Biochemist: How does a nanobody grip a site made mostly of loops, where aromatic rings lie among acidic and basic side chains? The target is a bacterial cupin type-2 domain-containing protein.

Target sequence: MKQAINSTGTPMYLTNESEHDYRFGEYGPKYLTKGPRVHFGIVVITPGEAHPCHKHKTQEESFLVLEGECAVYVDGERVLIKQGDYLRCEPGESHLFRNESDKDFKSVFVKAPYSAEKDSVYIDWQPGQPFFKEE

Starting nanobody: QLQLVESGGGLVQAGGSLRLSCTASGSTVFMGWFRQGPGKEREFVAVIEVITGSIYYVDSVKGRFTISRDNAKNTLYLQMNSLKSEDTAVYYCAAIPYDSGPKDFYWGKGTRVTVSS

Here is the predicted structure of the unmutated complex.
């Protein structure tokens, strides 16, 4: 790891993803930084796993797919995202990730703007149920 | 505020079994177990995603521990079989409610498991 050099340098931040732990051991989100202006991390979803439907109250959340593929249900509409794809969910747009493939799915995620408090709201919805969006 | 009450810890010989319970005072999205061994940092053990039923384990307990949940009782269980001395720890129930406010995890007070050789 390289620190910012000299007293006249910028307060840069350098880290490696291997220095950070996933929330649930081997999967789920891993934050490389929380702030000062965004949350930035890596998410891993293994084959057959699903992450519960949720939305963010004030944050957008974007993804850049690094490995594999994953079904994403955005406000109930299924979209398949794969390596190299960029997806942005606006504040209030719910999303559920389900890795329906036989390979690991790995993606950058970015939530902006930074929020010191948890901005996510979980929704009790699964594919196959009617989706109703509330304002 | 979500409250978690664990029970079922105790002293058991290596190779033995023990069943931990955790009752939650409210609805949760995730419920799971973490543990902290002597002189070690708290580590993930197992989690169940309440909505989907998906279950995940740390590698060191796969095949020996089974997590399950009784929805009617709002109670999480951890069946621990083939216990080893390295499983000695305080086991903490952890949960994430639907609207957690500022916290990621809510924690129980823990229950001690001691595995003697």

Structural biologist: It has to cover the rings without leaving buried charges unpaired. All structures and outcomes here are computed predictions, untested by experiment. Numbering is sequential along each chain, with no antibody scheme. Each variant is compared with the template, the best design so far.

Biochemist: What does V47W do?

Structural biologist: Binder Val47 rests against target Phe24. With tryptophan, predicted affinity decreases sharply. No reliable binding pose emerges, probably because the indole is too large for the space.

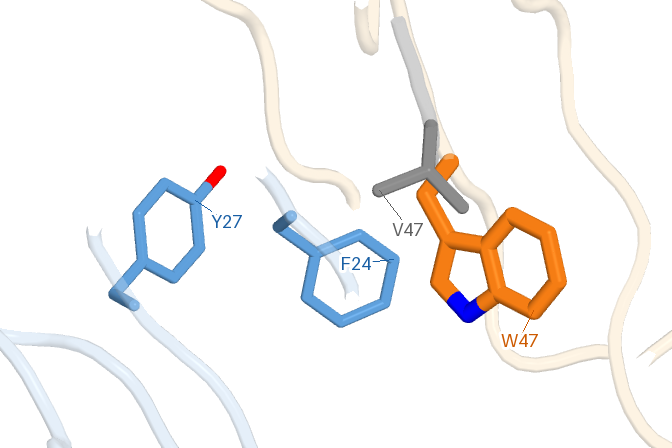
V47W with target Phe24 and Tyr27; close-ups show the old side chain in gray, the new in orange and target residues in blue. These views use one predicted model apiece and draw its polar contacts as dashes; the discussion ignores those that don't recur across predictions.

Biochemist: And G101W?

Structural biologist: Binder Gly101 only grazes target Lys118. The mutation is predicted to destabilize the complex greatly. The binder's placement becomes uncertain, suggesting that this loop needs glycine's small size or backbone freedom.

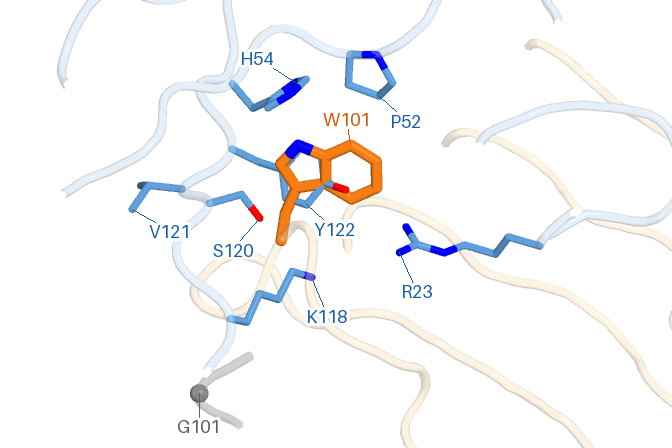
G101W laid onto the earlier pose, with target Arg23, Lys118 and Tyr122.

Biochemist: What about D104Q?

Structural biologist: Binder Asp104 forms a salt bridge with target Arg23. Predicted binding is much reduced, with no convincing docked arrangement. Glutamine is longer and neutral, so it probably suits this basic patch poorly.

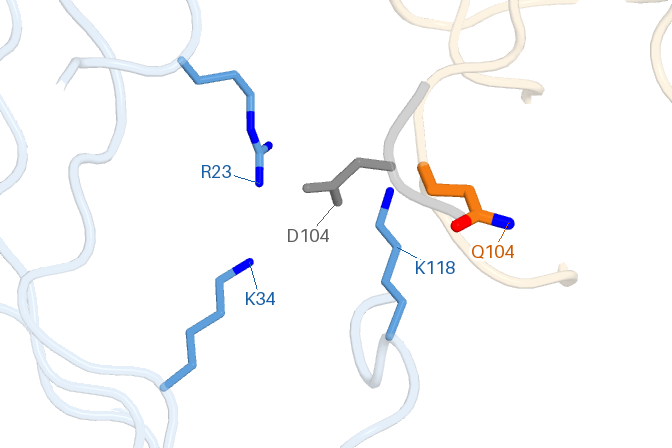
D104Q laid onto the earlier pose, with target Arg23, Lys34 and Lys118.

Biochemist: How does Y56F fare?

Structural biologist: Binder Tyr56 lies against target Tyr27 and Glu49. Predicted binding is essentially unchanged, and the starting design remains the template. Phenylalanine keeps both contacts, so the hydroxyl appears dispensable.

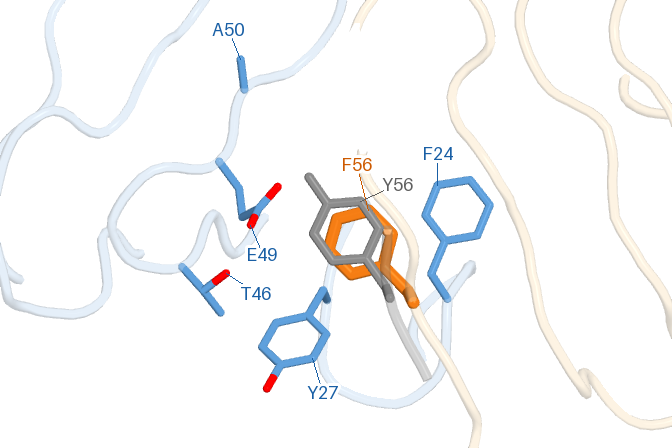
Y56F with target Tyr27 and Glu49.

Biochemist: What happens with E49P?

Structural biologist: The binder's own Glu49 touches target Pro52. Proline is predicted to be harmful. The variant has no dependable pose, perhaps because proline restricts the backbone and removes a polar side chain.

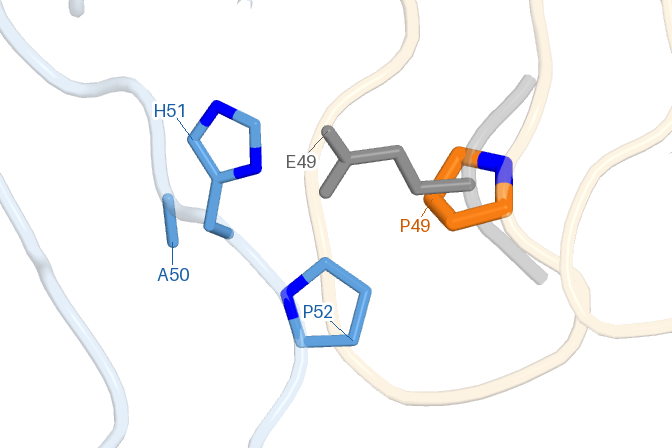
E49P with target Ala50, His51 and Pro52.

Biochemist: And Y98F?

Structural biologist: Binder Tyr98 sits against target Tyr122 and Asp124. Predicted affinity increases, and this variant becomes the template. Phe98 keeps both contacts and adds a backbone-to-backbone hydrogen bond with Tyr122, in a target strand. Losing the hydroxyl may let the loop settle against that strand, although binder Glu41 now approaches the similarly charged target Asp21.

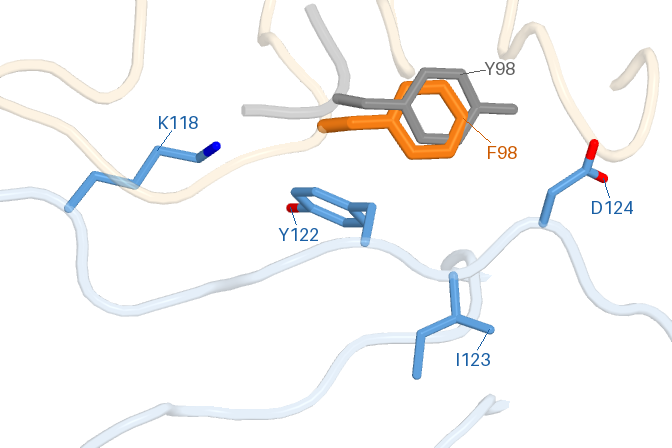
Y98F with target Tyr122, Ile123 and Asp124.

Biochemist: What does F30E do?

Structural biologist: Binder Phe30 nestles among target Phe24, Pro52 and Tyr122. Glutamate is predicted to be very harmful, and no credible pose remains. The likely cost is exchanging a ring for a charge in a nonpolar cluster.

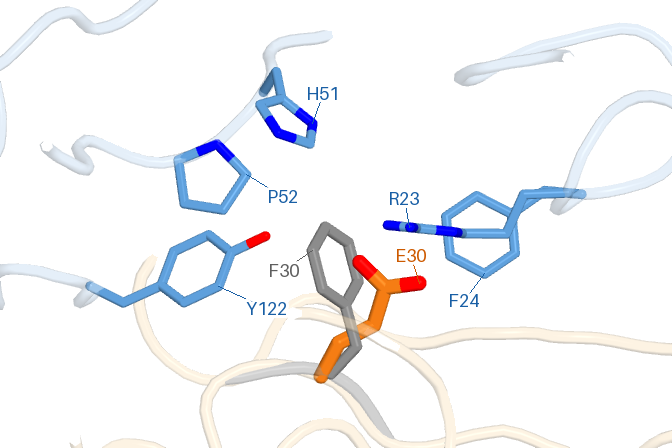
F30E laid onto the earlier pose, with target Phe24, Pro52 and Tyr122.

Biochemist: What about S54Y?

Structural biologist: Binder Ser54 hydrogen-bonds to target Glu49. The mutation is predicted to stabilize the complex, and it joins Y98F in the template. Tyr54 lies against target Tyr27 and Glu49 and hydrogen-bonds to Thr46, so it probably helps by covering more surface while keeping a polar partner. Elsewhere, binder Phe98 trades target Asp124 for Ile123, binder Ile51 loses a backbone hydrogen bond to target Gln126, and binder Tyr56 leaves target Glu49. The two chains' Glu49 residues also draw close.

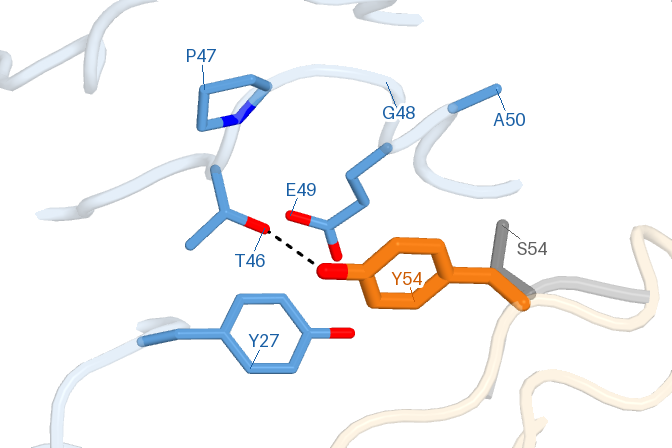
S54Y with target Tyr27, Thr46 and Glu49.

Biochemist: How does the charge reversal K103D fare?

Structural biologist: Binder Lys103 has only marginal contact with target Lys118. The mutation is predicted to be harmless, but brings no clear gain and is not kept. Asp103 touches Lys118, hydrogen-bonds to target Tyr122 and makes a backbone hydrogen bond with target Arg23. Those gains may be offset as binder Gly101 loses its backbone hydrogen bond with Lys118, and binder Asp104 its packing there.

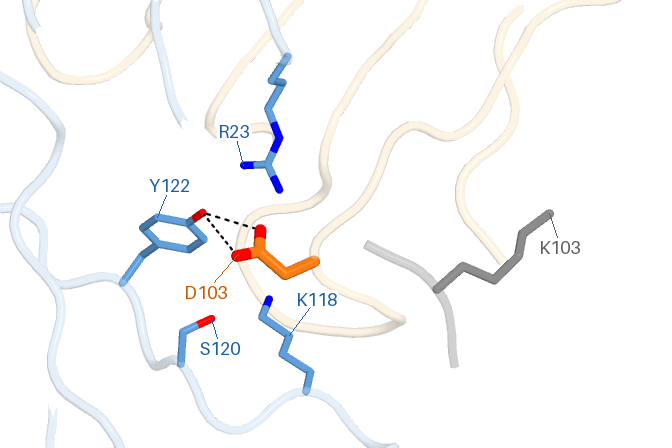
K103D with target Arg23, Lys118 and Tyr122, the old binder laid onto the new pose.

Biochemist: And G101F?

Structural biologist: In this template, binder Gly101 and target Lys118 share a hydrogen bond between their backbones. Predicted affinity decreases steeply with phenylalanine. The ring touches Lys118, but that bond disappears, along with the backbone hydrogen bonds linking binder Pro97 and Asp99 to Lys118. As with tryptophan, bulk seems to spoil the loop's fit, despite new contacts elsewhere.

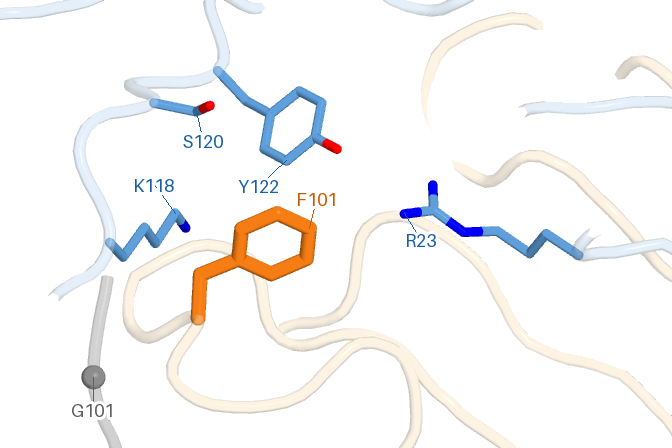
G101F with target Arg23, Lys118 and Tyr122, the old binder laid onto the new pose.

Biochemist: What happens with D99Y?

Structural biologist: Binder Asp99 has a backbone hydrogen bond with target Lys118. Predicted binding is greatly reduced. Tyr99 finds no lasting partner on the target, and binder Gly101 and Asp104 lose their Lys118 interactions. Aspartate may help hold the loop in shape.

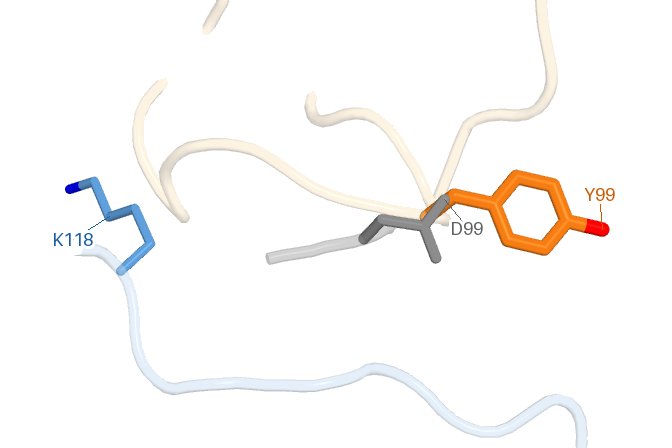
D99Y with target Lys118.

Biochemist: What does V29Y do?

Structural biologist: Binder Val29 fits against target Pro52 and Tyr122. Tyrosine is predicted to destabilize the complex severely. The binder cannot be placed reliably, plausibly because the ring overfills a space suited to valine.

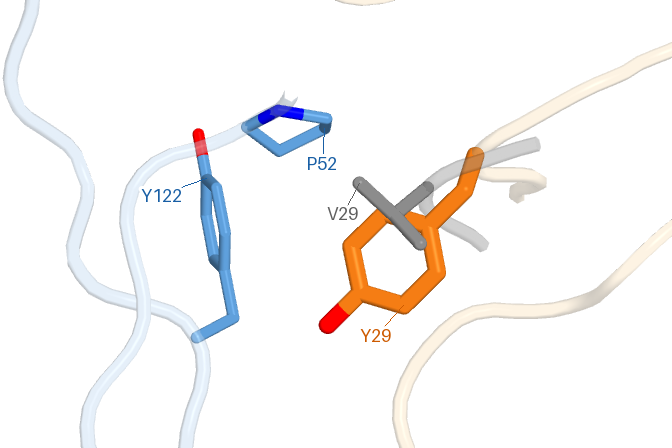
V29Y with target Pro52 and Tyr122.

Biochemist: And P97Q?

Structural biologist: Binder Pro97 leans on target Lys118 and makes a backbone hydrogen bond with it. The mutation is predicted to be highly harmful. Gln97 scarcely reaches Lys118, binder Asp99 loses its bond there, and binder Val29 leaves target Pro52. Proline's rigidity probably organizes the loop.

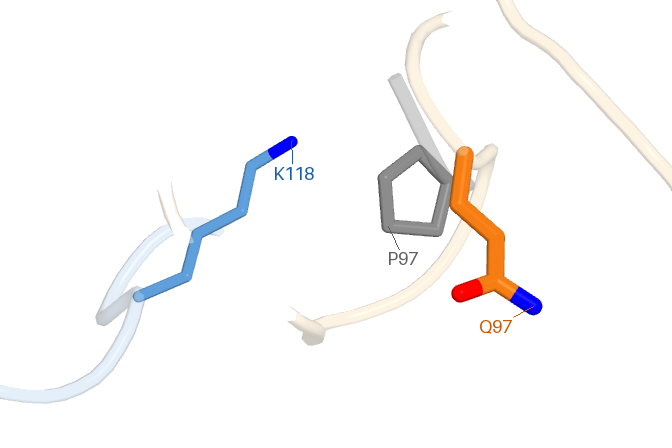
P97Q with target Lys118.

Biochemist: What about K103W?

Structural biologist: Binder Lys103, again, just brushes target Lys118. With tryptophan, predicted affinity decreases. Trp103 gains a backbone hydrogen bond with target Arg23, while binder Gly101 loses its bond to Lys118. Aspartate makes that trade too, but its additional contacts may supply compensation that tryptophan lacks.

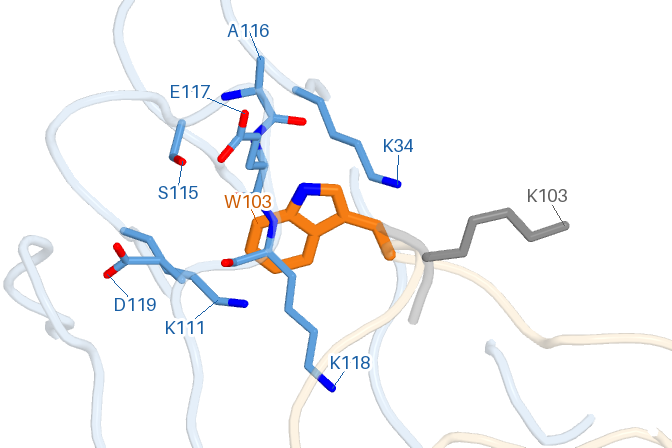
K103W with target Ala116, Glu117 and Lys118, the old binder laid onto the new pose.

Biochemist: How does D104N fare?

Structural biologist: In this template, binder Asp104 rests against target Lys118, without its earlier salt bridge to target Arg23. Predicted binding is drastically reduced, and no trustworthy pose is found. Asparagine is nearly the same size as aspartate, so together with D104Q this points to a need for the negative charge.

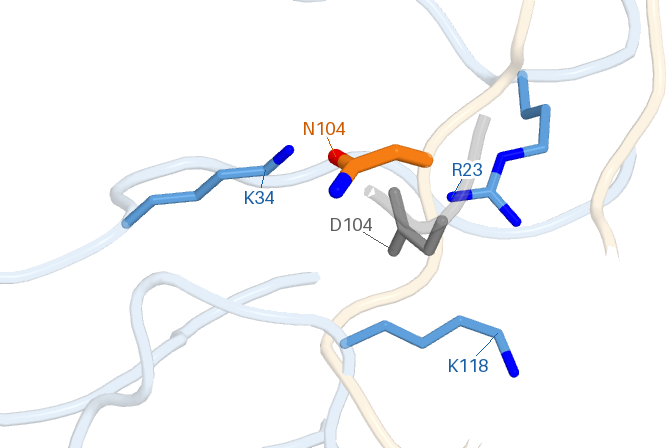
D104N laid onto the earlier pose, with target Arg23, Lys34 and Lys118.

Biochemist: What happens with E49K?

Structural biologist: Binder Glu49 now hydrogen-bonds to target Tyr27 and sits near the like charge of target Glu49. Lysine is predicted to destabilize the complex strongly, leaving the pose unresolved. Simple charge pairing would suggest the opposite. Since proline is also unfavorable, glutamate's particular fit may matter, but the contacts do not settle why.

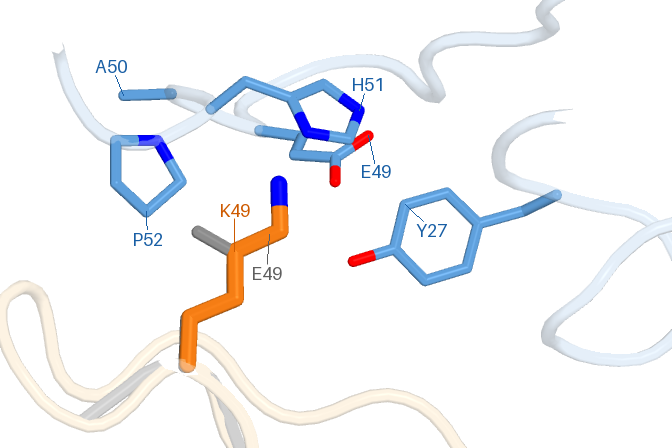
E49K laid onto the earlier pose, with target Tyr27, Glu49 and Pro52.

Biochemist: Which design is best overall?

Structural biologist: The template carrying Y98F and S54Y. Its predicted binding is much improved over the start, though confidence in the modelled interface is moderate.

Its sequence: QLQLVESGGGLVQAGGSLRLSCTASGSTVFMGWFRQGPGKEREFVAVIEVITGYIYYVDSVKGRFTISRDNAKNTLYLQMNSLKSEDTAVYYCAAIPFDSGPKDFYWGKGTRVTVSS

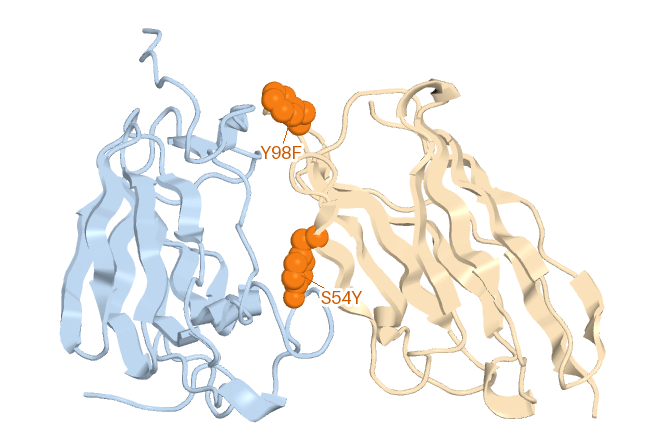
The whole final complex, with the target pale blue, the binder pale orange and the side chains changed by S54Y and Y98F as orange spheres.

Biochemist: So what does this target want from a binder?

Structural biologist: The predictions favor closely fitted nonpolar side chains over target Phe24, Pro52 and Tyr122, with a ring at binder position 30 and compact valines at 29 and 47. At binder position 98 they prefer phenylalanine to tyrosine beside the target strand. Against target Tyr27 they favor tyrosine at binder position 54, which also reaches target Thr46, and accept either tyrosine or phenylalanine at 56.

Around target Lys118, they favor preserving the binder loop and its backbone hydrogen bonds, with rigid Pro97, Asp99, tiny Gly101 and negatively charged Asp104. Binder position 103 accepts lysine or aspartate, and 49 does best as glutamate among the residues tried.

They disfavor large aromatics at binder positions 29, 47, 99, 101 and 103, glutamate at 30, glutamine at 97, neutral amides at 104, and proline or lysine at 49.